# A nanobody on the strand and helices of a ParE toxin

The surface covered by this nanobody consists of a strand near the start of the target chain and the helices beside it. The target is an archaeal ParE toxin, from a parDE toxin-antitoxin system. Every structure and every effect on binding described here is computed, with none measured.

Target sequence: MTYKAFFTPTFEKQLKQAKKKDKTLSDRLKKSIKKVCENHEAGKPLKHDLKGTRRIHLNPFVLVYSIEGETVAFHYYEHHDKAY

Starting nanobody: QVQLQESGGGLVQAGGSLRLSCAASGSTFGINSMGWYRQAPGKQREFVAISILFVEIYAGSVKGRFTISRDNAKNTVYLQMNSLEPEDTAVYYCNVFRRGRDYWGQGTQVTVSA

Residues are numbered sequentially along each chain, without an antibody numbering scheme. Each step makes replacements in the binder and is compared with the reference, the best design up to that point.

## The strand and its neighbouring helix

How does the binder fare with methionine in place of Ile52 and tryptophan in place of Val55? Both are in CDR2, where Ile52 rests on the target's Phe6 and Phe7, and Val55 on its Phe7 and Ile33.

It is predicted to bind more weakly than the reference, and no reliable pose emerges. Tryptophan may be too bulky between strand and helix, though methionine could share the blame.

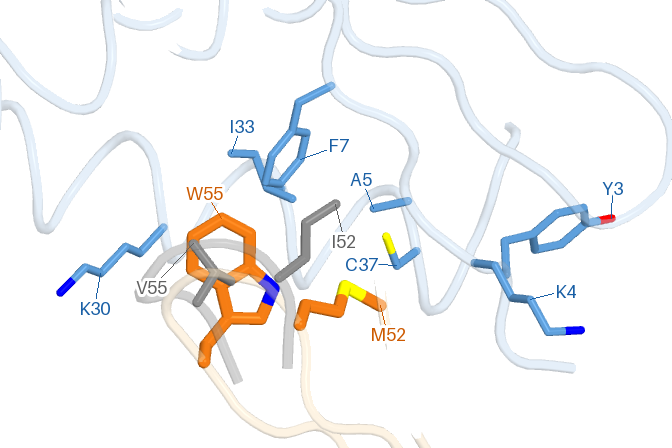
Methionine at 52 and tryptophan at 55 near the target's Phe7 and Ile33, with old side chains gray, new ones orange and target residues blue. The close-ups each come from a single predicted structure, whose polar contacts are dashed; the discussion ignores those that don't recur across predictions.

What does isoleucine in place of Phe97 do to affinity? This CDR3 ring lies against the target's Lys4 and Phe6.

It raises predicted affinity, and the variant becomes the reference. Ile97 keeps only Lys4, and the framework loses its contact with the target's Thr2 and a salt bridge to its Glu38. However, the binder's Asn32 and Ser33 gain hydrogen bonds to the backbone of the target's Phe7 and Ala5, respectively. A smaller side chain probably lets CDR1 settle against the strand.

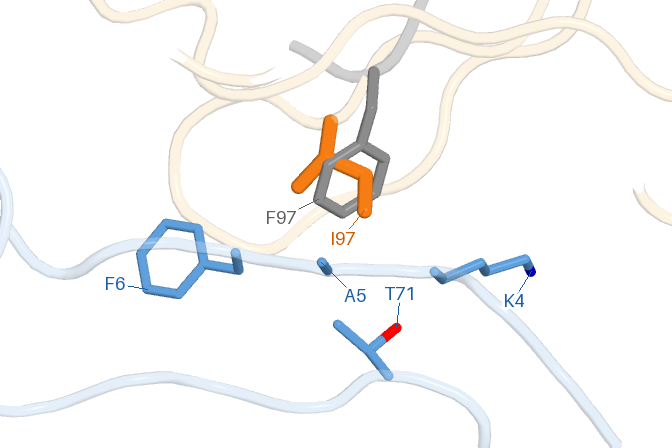
Isoleucine in place of Phe97, with the target's Lys4 and Phe6.

Is leucine in place of Ile52 a favourable change? The isoleucine now touches the target's Ala5, Phe6 and Phe7.

No, it is predicted to be strongly unfavourable, and the complex cannot be placed with confidence. The two side chains differ only in branching, so shape may matter here.

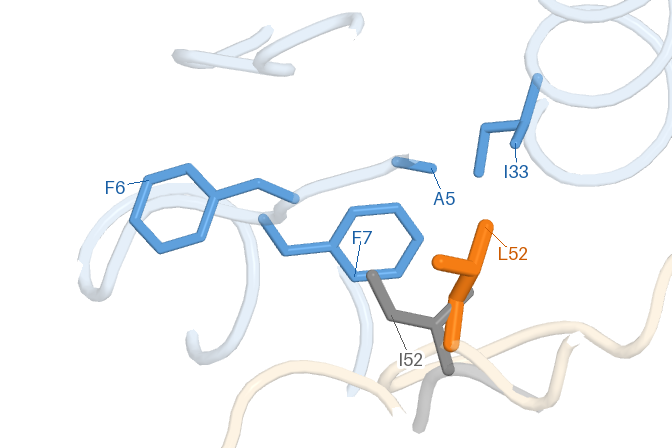
Leucine in place of Ile52, superimposed on the reference beside the target's Ala5, Phe6 and Phe7.

How does the binder behave with leucine in place of Ile52 together with glycine in place of Arg99? Ile52 covers those same three strand residues, while Arg99, in CDR3, has no lasting contact with the target.

It is modelled to bind more tightly than the reference, and both replacements are carried forward. Leu52 sits on the target's Ala5 and Phe7, and the binder's Ile57 gains the target's Lys34, although a few other contacts lapse. Glycine is the only difference from the previous step, yet it makes no steady contact either. It may let CDR3 adopt a more suitable shape, but the contacts do not explain the reversal.

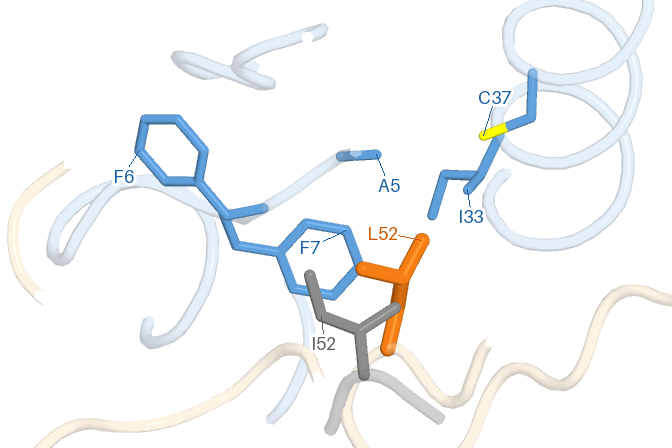
Leucine in place of Ile52, with the target's Ala5, Phe6 and Phe7.

## CDR1 and CDR2 across the site

What happens to affinity with tryptophan in place of Ser33 and lysine in place of Leu52? The serine, in CDR1, bonds to the backbone of the target's Ala5 and touches its Phe6, while the leucine lies on Ala5 and Phe7.

Predicted affinity falls sharply, with no dependable pose. A large ring could crowd the strand, and burying a charge against nonpolar residues is usually costly. Either might suffice.

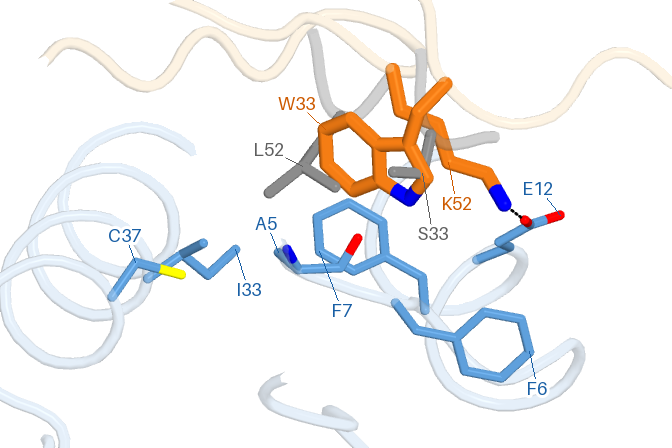
Tryptophan at 33 and lysine at 52, near the target's Ala5, Phe6 and Phe7.

Would aspartate in place of Leu53 and leucine in place of Asp102 be favourable? Leu53, in CDR2, touches the target's Phe7, Glu12 and Lys16, and Asp102, in CDR3, forms a salt bridge with its Lys4.

No, the pair is computed to be very unfavourable and yields no trustworthy pose. It plausibly does harm twice, by putting a negative charge near Glu12 and removing the one that pairs with Lys4.

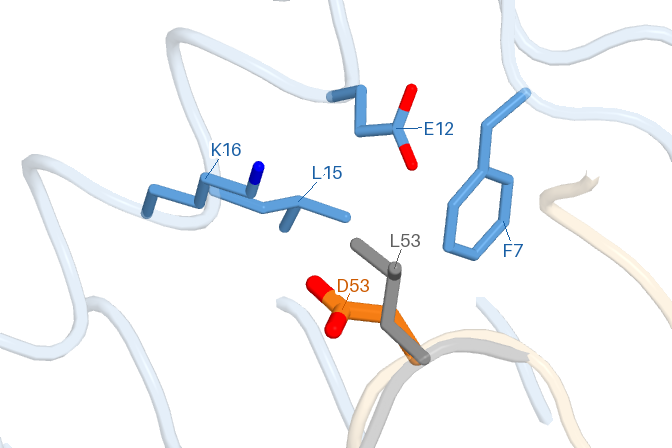
Aspartate in place of Leu53, among the target's Phe7, Glu12, Leu15 and Lys16.

How does a variant with lysine in place of Ser33 and glycine in place of Asp102 compare? The serine meets the target's Ala5 and Phe6, and the aspartate pairs with its Lys4.

It is expected to bind far more weakly than the reference, and its position is uncertain. Adding a positive charge near Lys4 while removing that residue's negative partner may be the trouble, but the two effects cannot be separated.

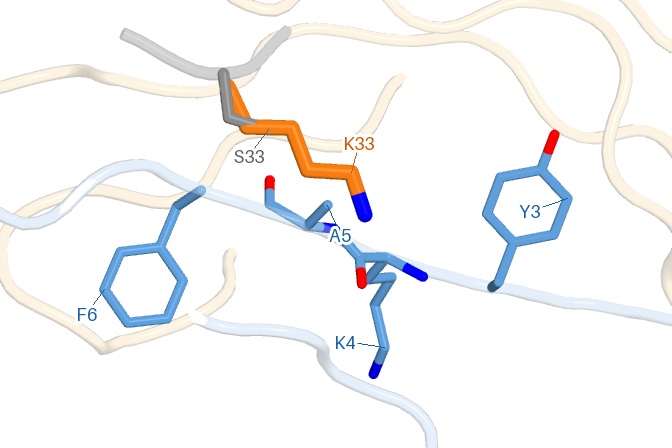
Lysine in place of Ser33, superimposed on the reference near the target's Lys4, Ala5 and Phe6.

What do asparagine in place of Ser33 and isoleucine in place of Val55 do to affinity? Ser33 has its bond to the target's Ala5 backbone, and Val55 now lies along the target's helix at Lys30, Ile33 and Lys34.

They raise predicted affinity, and this design becomes the reference. Asn33 gives up the hydrogen bond but nestles against Ala5 and Phe6, while Ile55 keeps the same helix partners. The binder's Asn95 also reaches the target's Lys4, and Ile97 trades Ala5 for Thr71. Slightly larger side chains may fill the space better, though neither can be credited alone.

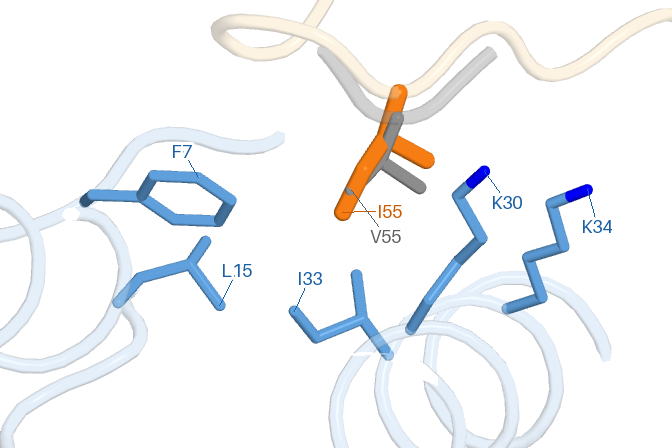
Isoleucine in place of Val55, against the target's Lys30, Ile33 and Lys34.

Is it favourable to put histidine in place of Leu52 and leucine in place of Phe54? Leu52 covers the target's Ala5 and Phe7, and Phe54 leans on a target helix at Leu15 and Lys19.

No, the prediction is strongly unfavourable, without a credible pose. Histidine brings polar atoms to a greasy spot, and leucine offers the helix less surface than a ring, so both may contribute.

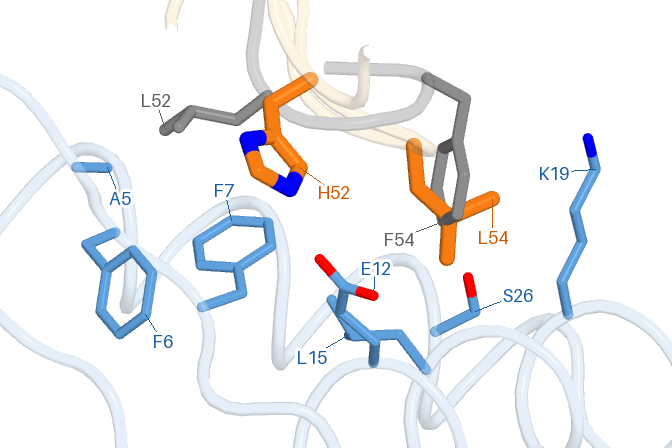
Histidine at 52 and leucine at 54, with the target's Ala5, Phe7, Leu15 and Lys19.

## Beside Phe7 and Glu12

How does the binder fare with tyrosine in place of Asn32? This CDR1 asparagine touches the target's Phe7 and hydrogen bonds to both its backbone and Glu12.

It is predicted to bind much more weakly than the reference. Tyr32 keeps the backbone bond and touches Phe6, Phe7 and Glu12, but the Glu12 bond is gone. The binder's Asn33 and Asn95 also lose their contacts with the strand, which suggests that the ring pushes its neighbours away.

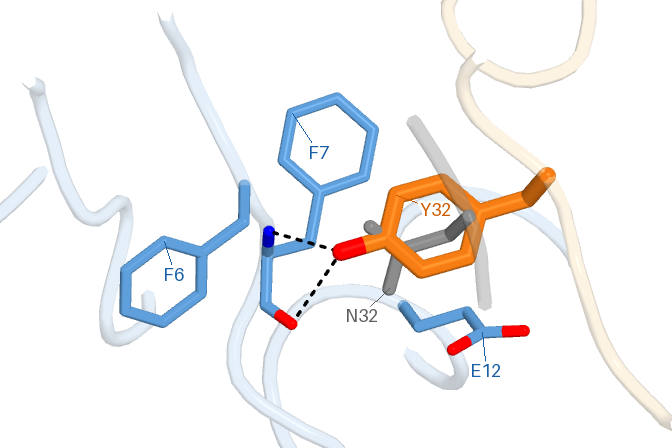
Tyrosine in place of Asn32, with the target's Phe6, Phe7 and Glu12.

What is the effect on affinity of threonine in place of Asn32 and alanine in place of Gly100? Asn32 links the target's Phe7 and Glu12, whereas Gly100, in CDR3, has no regular partner.

Computed affinity drops steeply. Thr32 bonds to Glu12 but loses Phe7, and Ala100 only grazes the target's Phe6. The binder's Asn33 exchanges its packing for a bond to the Ala5 backbone. Threonine is probably too short to bridge both of asparagine's partners, although the alanine may matter too.

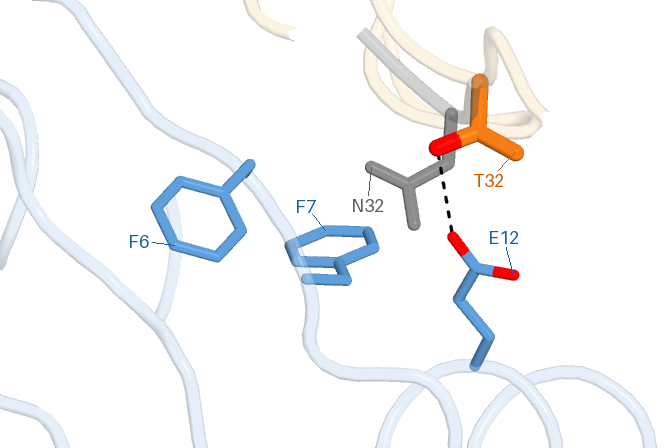
Threonine in place of Asn32, with the target's Phe6, Phe7 and Glu12.

## The helix face around Lys34

Are threonine in place of Ile55 and valine in place of Ile57 favourable? These CDR2 isoleucines share a target helix, Ile55 at Lys30, Ile33 and Lys34, and Ile57 at Lys34 and Cys37.

No, they are modelled as highly unfavourable. The binder docks differently, with Thr55 bonding to the target's Glu68 and Val57 on its Phe6 and Thr8. Shrinking both side chains and making one polar may leave too little nonpolar surface to hold the helix.

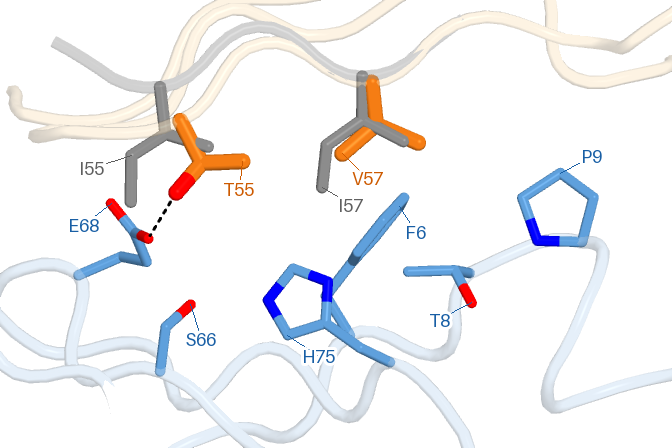
Threonine at 55 and valine at 57, with the two binders superimposed near the target's Phe6, Thr8 and Glu68.

How does the variant with leucine in place of Ile57 compare? The isoleucine rests on the target's Lys34 and Cys37.

It is expected to bind more weakly than the reference. Leu57 keeps both partners, and the only loss is between the binder's Asn95 and the target's Lys4. Different branching might shift the binder a little, but the contacts offer little explanation.

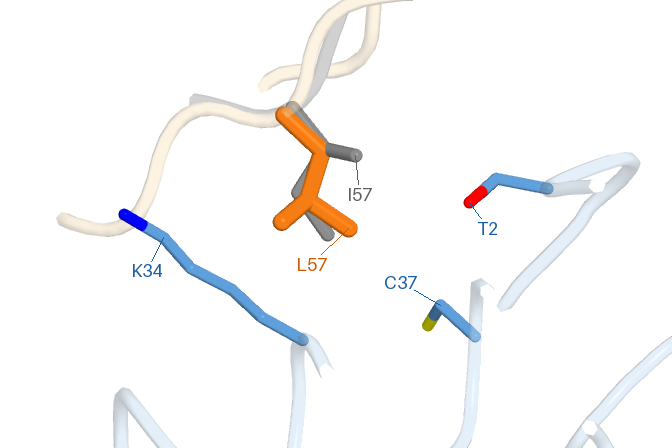
Leucine in place of Ile57, beside the target's Lys34 and Cys37.

What do isoleucine in place of Leu52 and leucine in place of Ile55 do to affinity? Leu52 meets the target's Ala5 and Phe7, and Ile55 its Lys30, Ile33 and Lys34.

They greatly reduce predicted affinity. Ile52 adds the target's Phe6, but Leu55 loses Lys34, and the binder's Asn32 and Asn33 no longer pack against the strand. Since the composition is unchanged, shape is the likely cause, at either position or both.

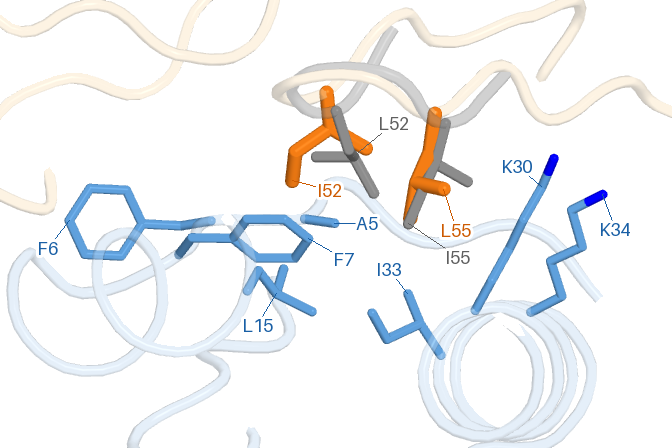
Isoleucine at 52 and leucine at 55, with the target's Ala5, Phe7, Ile33 and Lys34.

## Along the strand from Ala5

Would leucine in place of both Gly30 and Asn32 be favourable? In CDR1, the glycine just brushes the target's Glu12, while the asparagine bonds to Glu12 and the Phe7 backbone.

No, it is computed to be strongly unfavourable. Leu30 finds no stable partner, and Leu32 merely touches Glu12. Leucine is close to asparagine in size but has no polar side-chain atoms, so the missing hydrogen bonds are a likely cause. Losing glycine's flexibility could add to the cost.

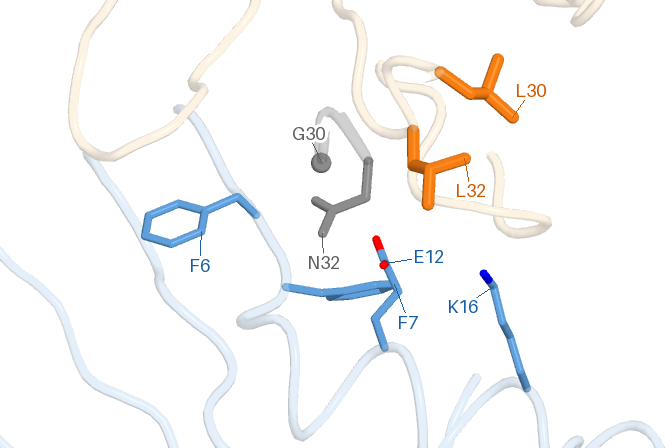
Leucines at 30 and 32, near the target's Phe7, Glu12 and Lys16.

How does the binder behave with tyrosine in place of Leu52, which sits on the target's Ala5 and Phe7?

It is predicted to bind far more weakly than the reference. Tyr52 touches more of the target and bonds to both Glu12 and the Phe7 backbone. Meanwhile the binder's Asn32 loses its hold on Phe7, and Asn33 loses Ala5. The tyrosine seems to displace CDR1, so its extra contacts come at the expense of existing ones.

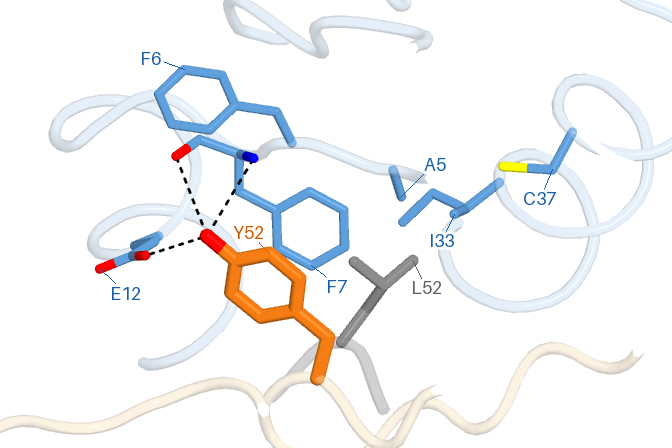
Tyrosine in place of Leu52, with the target's Ala5, Phe6, Phe7 and Glu12.

What does arginine in place of Leu52 do to affinity? The leucine's partners are still the target's Ala5 and Phe7.

It sharply reduces modelled affinity, and no convincing pose is found. This nonpolar spot probably has neither room for a long side chain nor a partner for its charge.

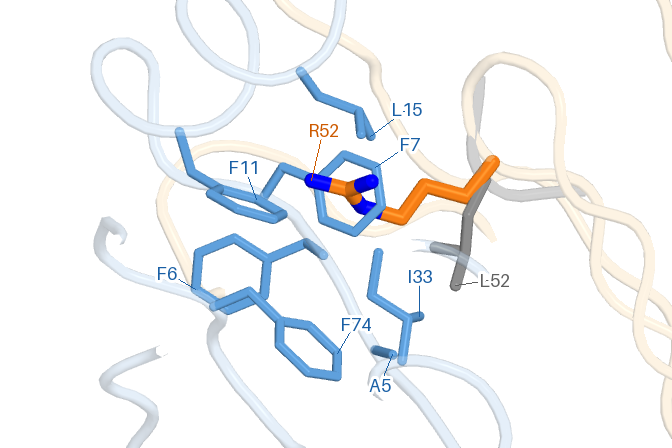
Arginine in place of Leu52, superimposed on the reference near the target's Ala5, Phe7 and Ile33.

Is methionine in place of Asn33, with valine in place of Phe54, a favourable change? Asn33 lies against the target's Ala5 and Phe6, and Phe54 against its Leu15 and Lys19.

No, it is predicted to be very unfavourable, and the pose is unresolved. Methionine may be too long beside the strand and valine too short to reach the helix, but neither is tested alone.

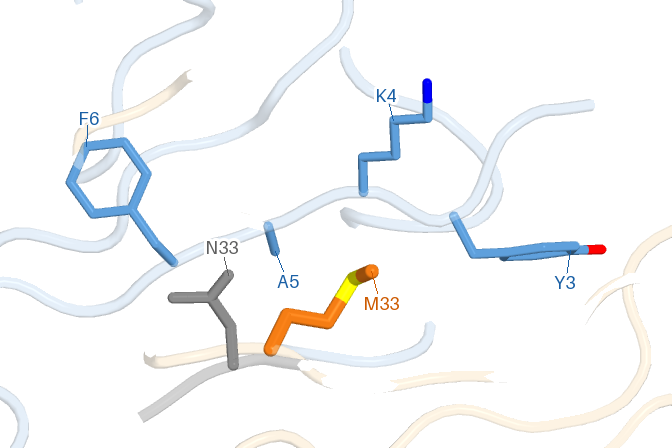
Methionine in place of Asn33, beside the target's Lys4, Ala5 and Phe6.

## The whole interface

The best design carries five replacements: Asn33, Leu52, Ile55, Ile97 and Gly99. It is predicted to bind far better than the starting nanobody, and its modelled interface is moderately confident.

Final nanobody: QVQLQESGGGLVQAGGSLRLSCAASGSTFGINNMGWYRQAPGKQREFVAISLLFIEIYAGSVKGRFTISRDNAKNTVYLQMNSLEPEDTAVYYCNVIRGGRDYWGQGTQVTVSA

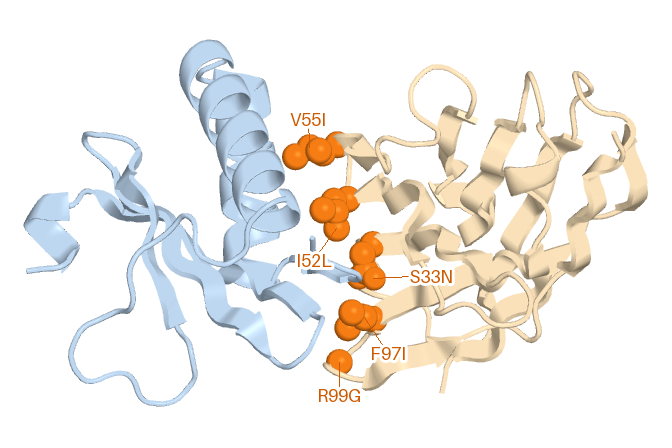
The final complex, with the target pale blue, the binder pale orange and the side chains that differ from the start as orange spheres.

Along the target's strand, the predictions favour compact side chains. The binder's Asn32 bonds to both the Phe7 backbone and Glu12, Asn33 fits against Ala5 and Phe6, and isoleucine does better than phenylalanine at 97. The target's Lys4 is met by the binder's Tyr37, Asn95, Ile97 and Trp104, with Asp102 supplying the opposite charge.

In CDR2, they favour closely fitted nonpolar residues. Leu52 covers the target's Ala5 and Phe7, though it is favoured only alongside Gly99. Leu53 lies on Phe7 and Glu12, Phe54 on Leu15 and Lys19, and isoleucines at 55 and 57 on the helix from Lys30 to Cys37. The support for keeping Leu53, Phe54 and Asp102 comes only from paired replacements.

The predictions argue against rings or charges at 52, long or bulky residues at 33, and anything at 32 that gives up one of its hydrogen bonds. Even leucine and isoleucine are not freely interchangeable on this surface, and extra contacts appear to be of little use when they disturb CDR1's fit along the strand.